The target is small ribosomal subunit protein bS20.

Target sequence: MATHRSAEKRDRQNKKRRARNAAVKSQTKTEIKKVLAAVESKDGESSERALKAAVRVIKKAASKGVYHKNNASRKVSRLTRKVAALKKA

Starting nanobody, numbered sequentially along the chain: QVQLVESGGGLVQAGGSLRLSCAASGSVSSVIMYGWYRQAPGKERELVAAIDDEGSRTYYADSVKGRFTISRDNAKNTVYLQMNSLKPEDTAVYYCAAILDDDLEYYWGQGTQVTVSS

Structure prediction before any mutation:
């Protein structure tokens, strides 16, 4: 069986990785919610600013492996379409 | 995937009240926002109220502020819309919607009719 200290080290590293991934997911959700809220308020400038911030965070999350590349691309595309719909009028 | 079932619609006189319910099942842990939308004959579907997955952020259309309240019961995975001081202009089919984090797609219920008579 693995030594007590080796098991403790692996457990600490696993907990640290899970916490980091959860934090990145939480930050990403927060930025997405900001886009959705701005779109619902029909505020075009706030929506564009929120979209740029969300795109940066989504792409960064994908580069860290938190989201699959295709998932990140879908999130960006769908948010962009929601903001573009406000400018149509 | 998430499934949404609305209930509570009906006929009510102007000034009256109704409470709509939306029961969610399936991938409910993936939902980041719930919303109530409505569509009147000849009009586009419009957002009425929204609430996030934590219950901490709400949004209301200007036309319903102060009259409608969105809320959640997390234990039952149910979203409510309390509609007070109803007006004939509120007559519409009301839809519950959910937006999932993983794909940001809208999932819709089948809708419930609300008719407000003058």

All structures and outcomes here come from computation rather than measurement.

The first variant was I32L/D101F. Binder I32, in CDR1, had rested against target K29, while D101, in CDR3, touched K29 and formed a salt bridge and a backbone hydrogen bond with target K75. The pair was predicted to strengthen binding and became the parent, the design receiving further mutations. L32 reached target K29, I32 and K33. F101 kept the hydrogen bond and nestled among target T28, K29, I32, Y67 and K75. Added nonpolar contact probably outweighed losing the salt bridge and binder Y59's contact with target S41, although neither mutation was tested alone.

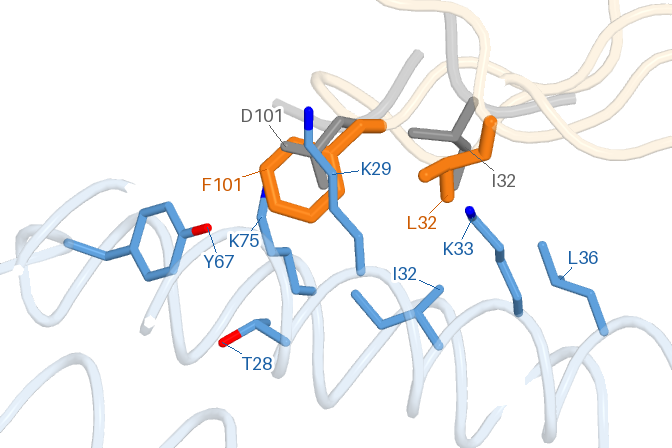
I32L/D101F beside target K29, I32, Y67 and K75, with old side chains gray, new ones orange and target residues blue. Throughout, dashed lines are the polar contacts of just the one model drawn; the description keeps to bonds found in a majority of the models.

L32D/F101E put acids at those same positions, which lay against target K29, I32 and their neighbors. In the prediction, it seemed to diminish affinity sharply. No reliable pose emerged. Despite the nearby lysines, this patch apparently favored nonpolar surface over complementary charge.

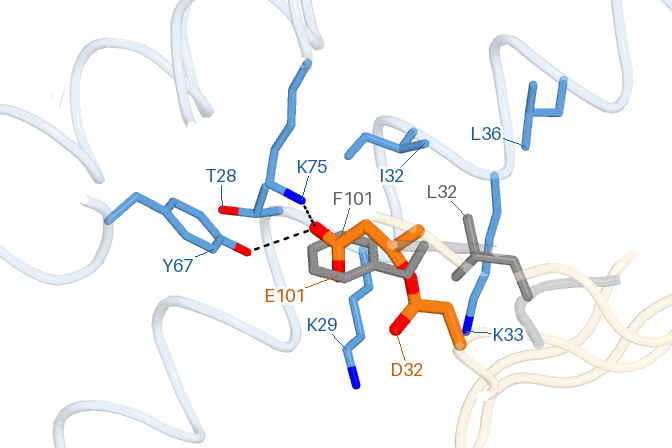
L32D/F101E near target K29, I32, K33 and K75.

F101W enlarged the ring lying between target T28, I32 and Y67. Given this mutation, the binder was expected to bind worse. Tryptophan retained most contacts but lost target T28, suggesting that the larger ring fitted less well.

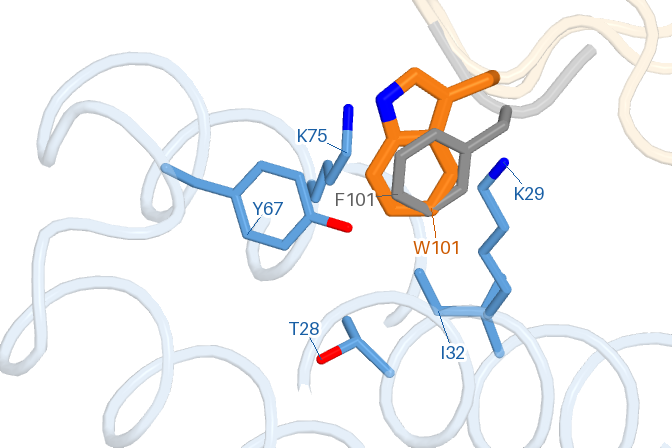
F101W among target T28, K29, I32, Y67 and K75.

D53Q/F101G removed that ring and neutralized a CDR2 aspartate paired with target K33. The computed consequence was greatly weakened binding. The complex could not be modelled with confidence. Glycine would leave the ring's site empty and loosen the loop, but the two effects were not separated.

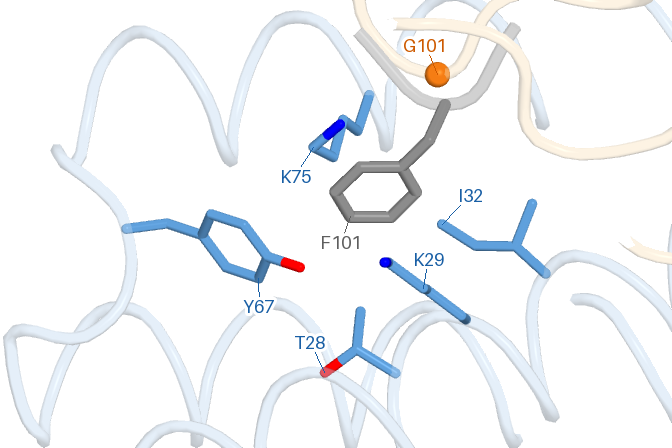
F101G beside target K29, I32, Y67 and K75.

L104D replaced a CDR3 leucine that lay against target K75, R78 and L79 and made a backbone hydrogen bond with K82. The variant was predicted to perform far worse than the parent. It had no dependable pose. Lysine and arginine have long hydrocarbon stems, which, together with target L79, probably made this a nonpolar site.

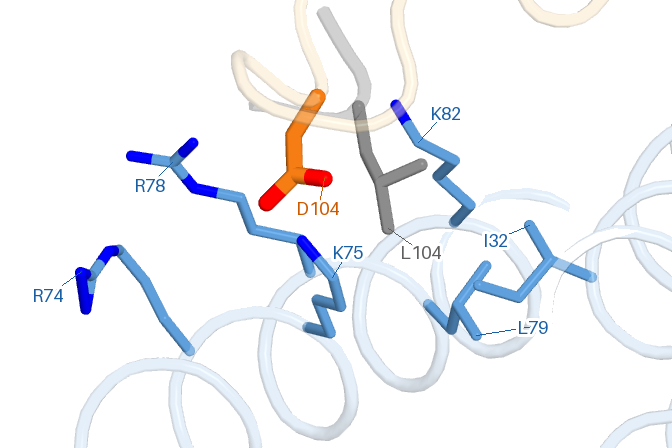
L104D laid onto the parent's pose, near target K75, R78, L79 and K82.

R57T/E105G changed a CDR2 arginine that grazed target T30 and a CDR3 glutamate that formed a salt bridge with target R78. Modelled binding worsened. Neither replacement kept a steady contact. The lost salt bridge was a plausible cause, though it was not isolated.

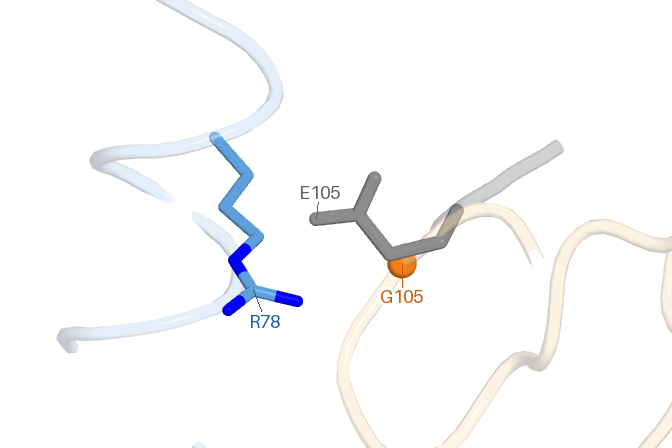
E105G beside target R78.

I99F altered a CDR3 residue resting on target L36. It was predicted to leave binding essentially unchanged and was not carried forward. The ring kept target L36 and reached K82, while binder L104 gained target I32. The position evidently accommodated a larger hydrophobic group without profiting from it.

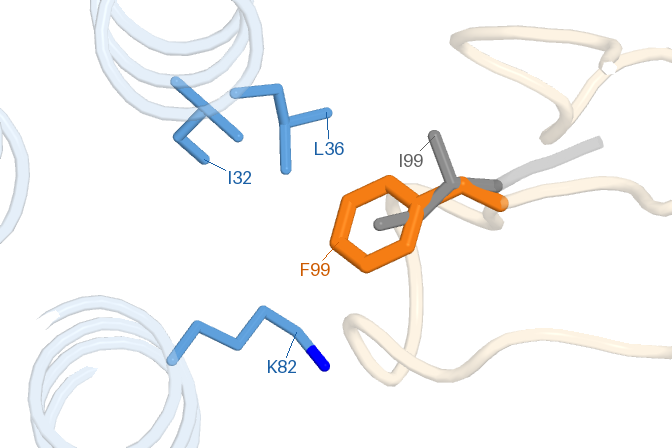
I99F near target I32, L36 and K82.

D102Q/E105Y replaced two CDR3 acids, one brushing target K75 and the other paired with target R78. It seemed to diminish predicted affinity. Q102 only skimmed target K75 and R78, and Y105 lay against R78 without a salt bridge. Losing negative charge beside these basic residues may have been the cost.

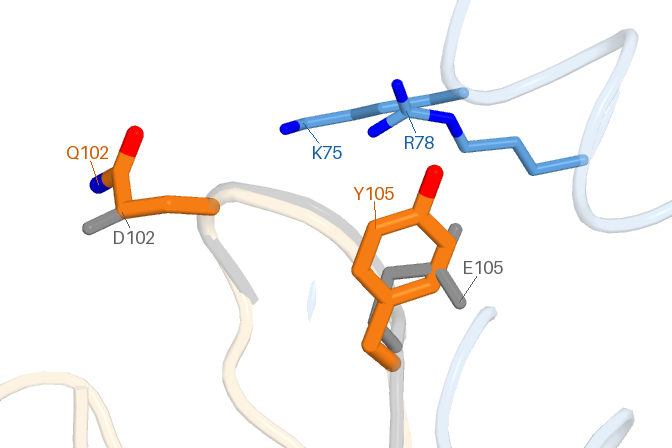
D102Q/E105Y near target K75 and R78.

R57Q changed only the arginine that grazed target T30. With it, the binder was expected to bind about as before, and the parent was retained. Glutamine made no lasting contact. The arginine thus appeared dispensable, pointing tentatively to E105G in the earlier R57T/E105G result.

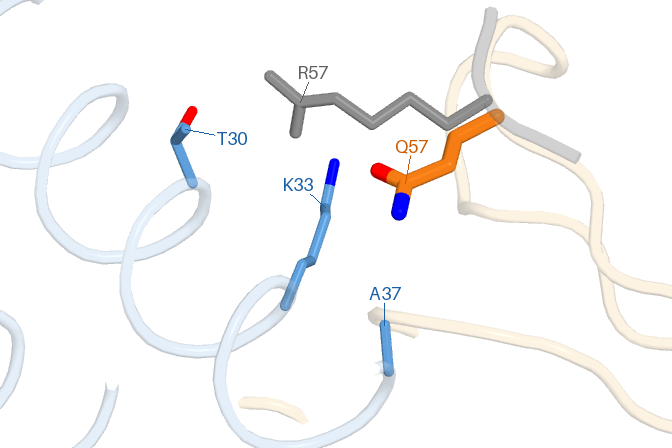
R57Q near target T30, K33 and A37.

L32F/D103E enlarged the leucine against target K29, I32 and K33 and lengthened a CDR3 aspartate that made a backbone hydrogen bond with target R78. The predicted consequence was much weaker binding. No credible pose was found. Crowding at position 32 or a disturbed CDR3 could each have been responsible.

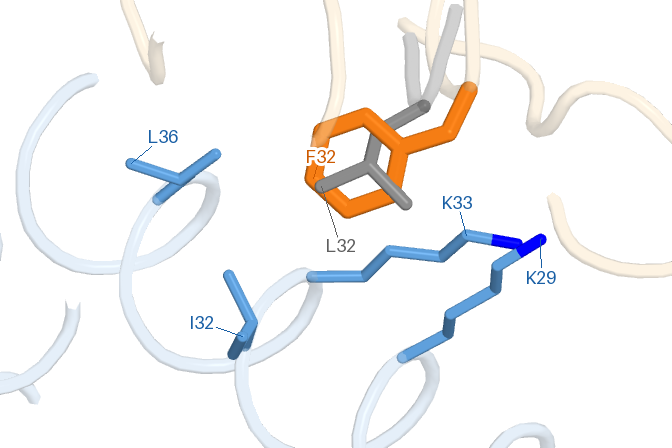
L32F beside target K29, I32, K33 and L36.

M33R replaced a CDR1 methionine touching target K33 and L36. In the prediction, this form performed far better than the parent, and it became the new parent. R33 lay against target E40 and formed a salt bridge with it. Hydrogen bonds from binder Y37 and Y106 to E40 disappeared, as did the salt bridge between binder D52 and target K33. Pairing with an acid on this largely basic surface apparently more than compensated.

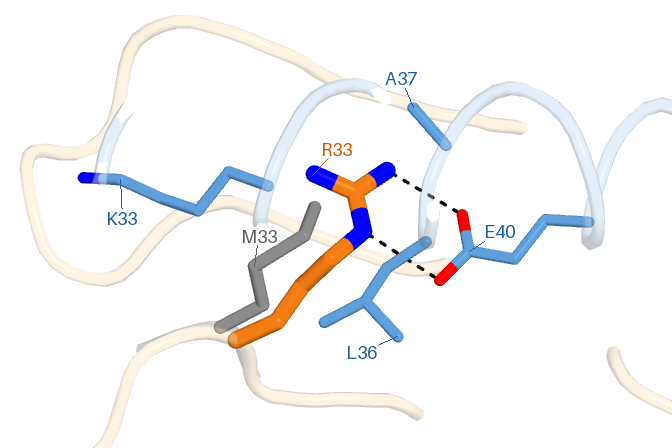
M33R near target K33, L36, A37 and E40.

A50K/F101N changed a CDR2 alanine at the edge of target E40 and the phenylalanine beside target I32 and Y67. Computed binding worsened greatly. K50 paired with target E40, and binder D52 and D53 gained salt bridges to target lysines. However, N101 kept only target K29 and the hydrogen bond to K75, while binder L32, R33 and D102 lost contacts. The new ion pairs probably could not replace the ring's packing, though K50 may also have crowded R33.

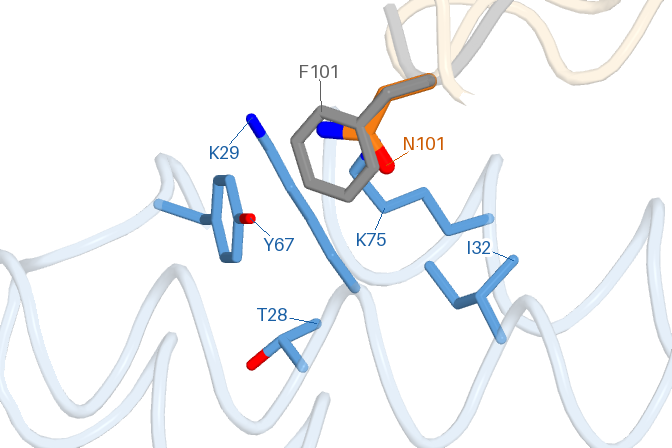
F101N among target T28, K29, I32, Y67 and K75.

L104T shortened the leucine lying on target K75, R78 and L79. It was predicted to weaken binding severely. The pose became uncertain. Since threonine is uncharged, the earlier loss with aspartate probably reflected missing hydrophobic bulk and not charge alone.

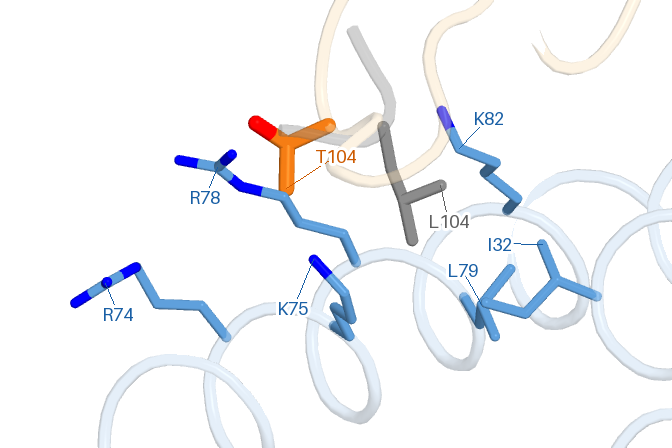
L104T superimposed on the parent's pose, near target K75, R78 and L79.

D53H replaced the aspartate paired with target K33. It seemed to leave predicted affinity intact and was not adopted. Histidine held no steady contact, while binder R33 gained target L36. The salt bridge apparently contributed little, as is common for ion pairs exposed to water.

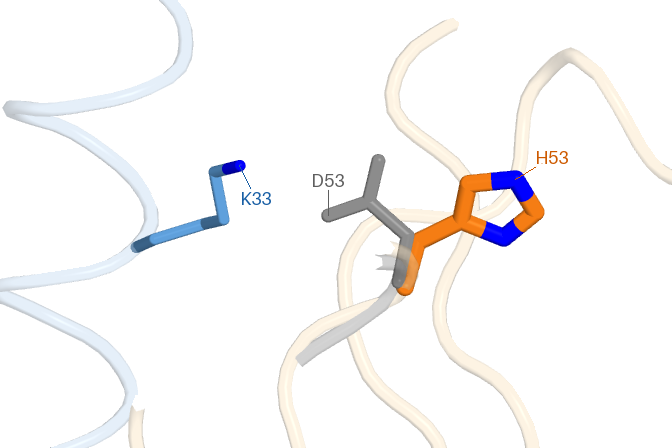
D53H beside target K33.

I99E put an acid in place of the isoleucine on target L36. Given this mutation, the binder was expected to bind far worse. E99 paired with target K82 but left L36, and binder R33 came close to the like-charged K82. Binder D53 and D102 gained polar contacts, whereas L32, L47 and L104 lost contacts. Because phenylalanine had been tolerated, nonpolar cover for L36 was probably what mattered.

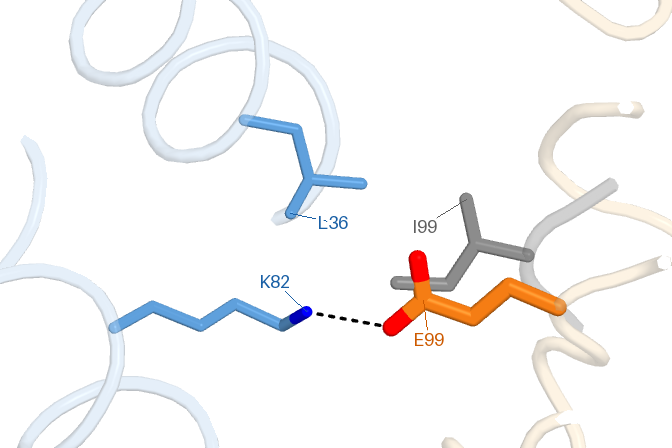
I99E near target L36 and K82.

L104K placed a positive charge where leucine had met target K75, R78 and L79. The modelled consequence was drastically weakened binding. No trustworthy pose remained. Repulsion may have contributed, but the loss of leucine's hydrophobic fit would explain all three substitutions here.

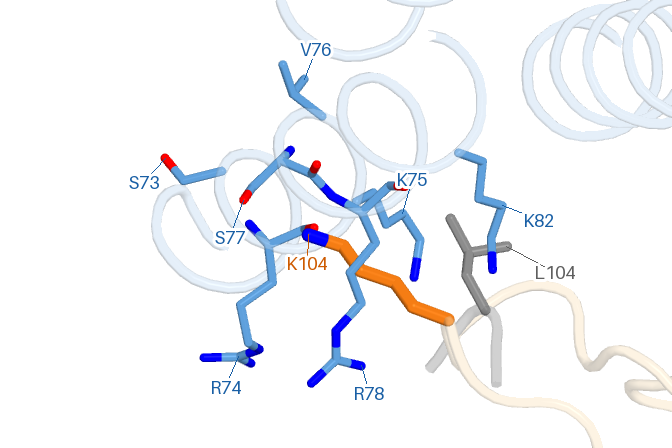
L104K laid onto the parent's pose, near target K75, R78 and K82.

Y106E replaced a CDR3 tyrosine in glancing contact with target L36 and K82. The variant was predicted to perform worse than the parent. Glutamate only brushed K82, and contact with target I32 passed from binder L32 to L104. These small shifts did not clearly explain the result.

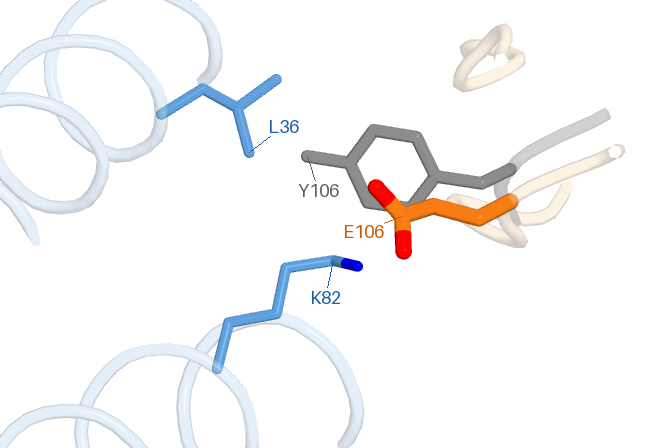
Y106E near target L36 and K82.

R33K/F101I changed the arginine paired with target E40 and the ring beside target I32 and Y67. Predicted binding worsened. The new lysine kept the salt bridge and touched target L36, and binder D52 and D53 gained ion pairs. I101 lost its packing on target T28, I32, Y67 and K75, and binder L32 lost target I32. Reduced packing was the likelier cause, although the lysine was not tested alone.

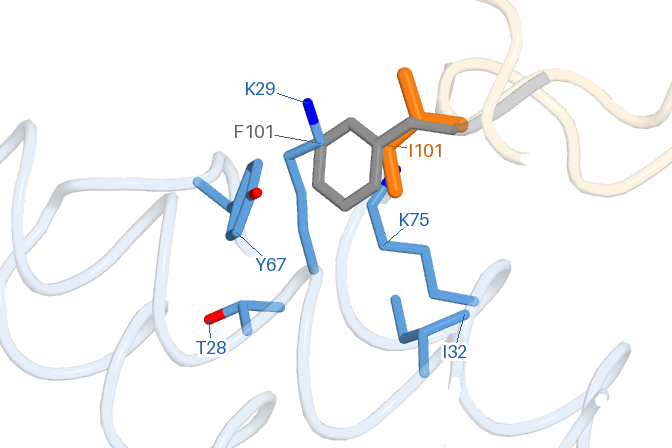
F101I among target T28, K29, I32, Y67 and K75.

The best design overall was I32L/M33R/D101F, with a confidently modelled interface and far stronger predicted binding than the starting nanobody.

Final sequence: QVQLVESGGGLVQAGGSLRLSCAASGSVSSVLRYGWYRQAPGKERELVAAIDDEGSRTYYADSVKGRFTISRDNAKNTVYLQMNSLKPEDTAVYYCAAILFDDLEYYWGQGTQVTVSS

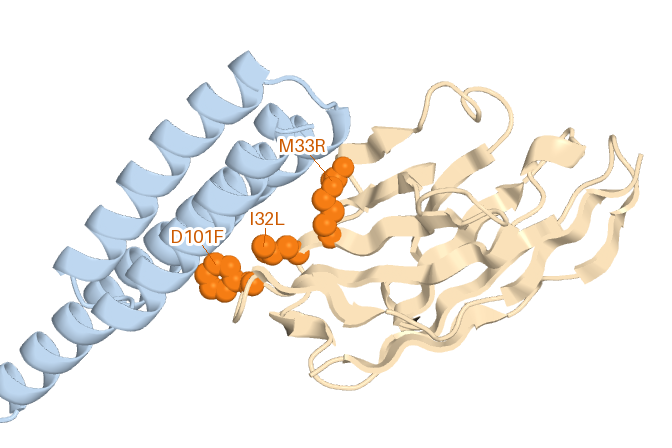
The final complex, with the target pale blue, the binder pale orange and side chains that differ from the start as orange spheres.

The predictions favored a binder that covered the nonpolar patches on this basic target's helices. They preferred phenylalanine at binder position 101, against target I32 and Y67, and leucine at 104, against target L79 and the stems of K75 and R78. Position 99 needed a hydrophobic group over target L36, with isoleucine or phenylalanine serving equally. Leucine at 32 was favored, though only tested alongside other mutations. The most useful charge was arginine at binder position 33, facing target E40. Retaining binder Y106 and, less certainly, E105 opposite target R78 was also favored, while positions 53 and 57 tolerated change. The predictions argued against enlarging the ring at 101, placing polar or charged residues at 104, and trading hydrophobic packing for salt bridges to the target's many lysines.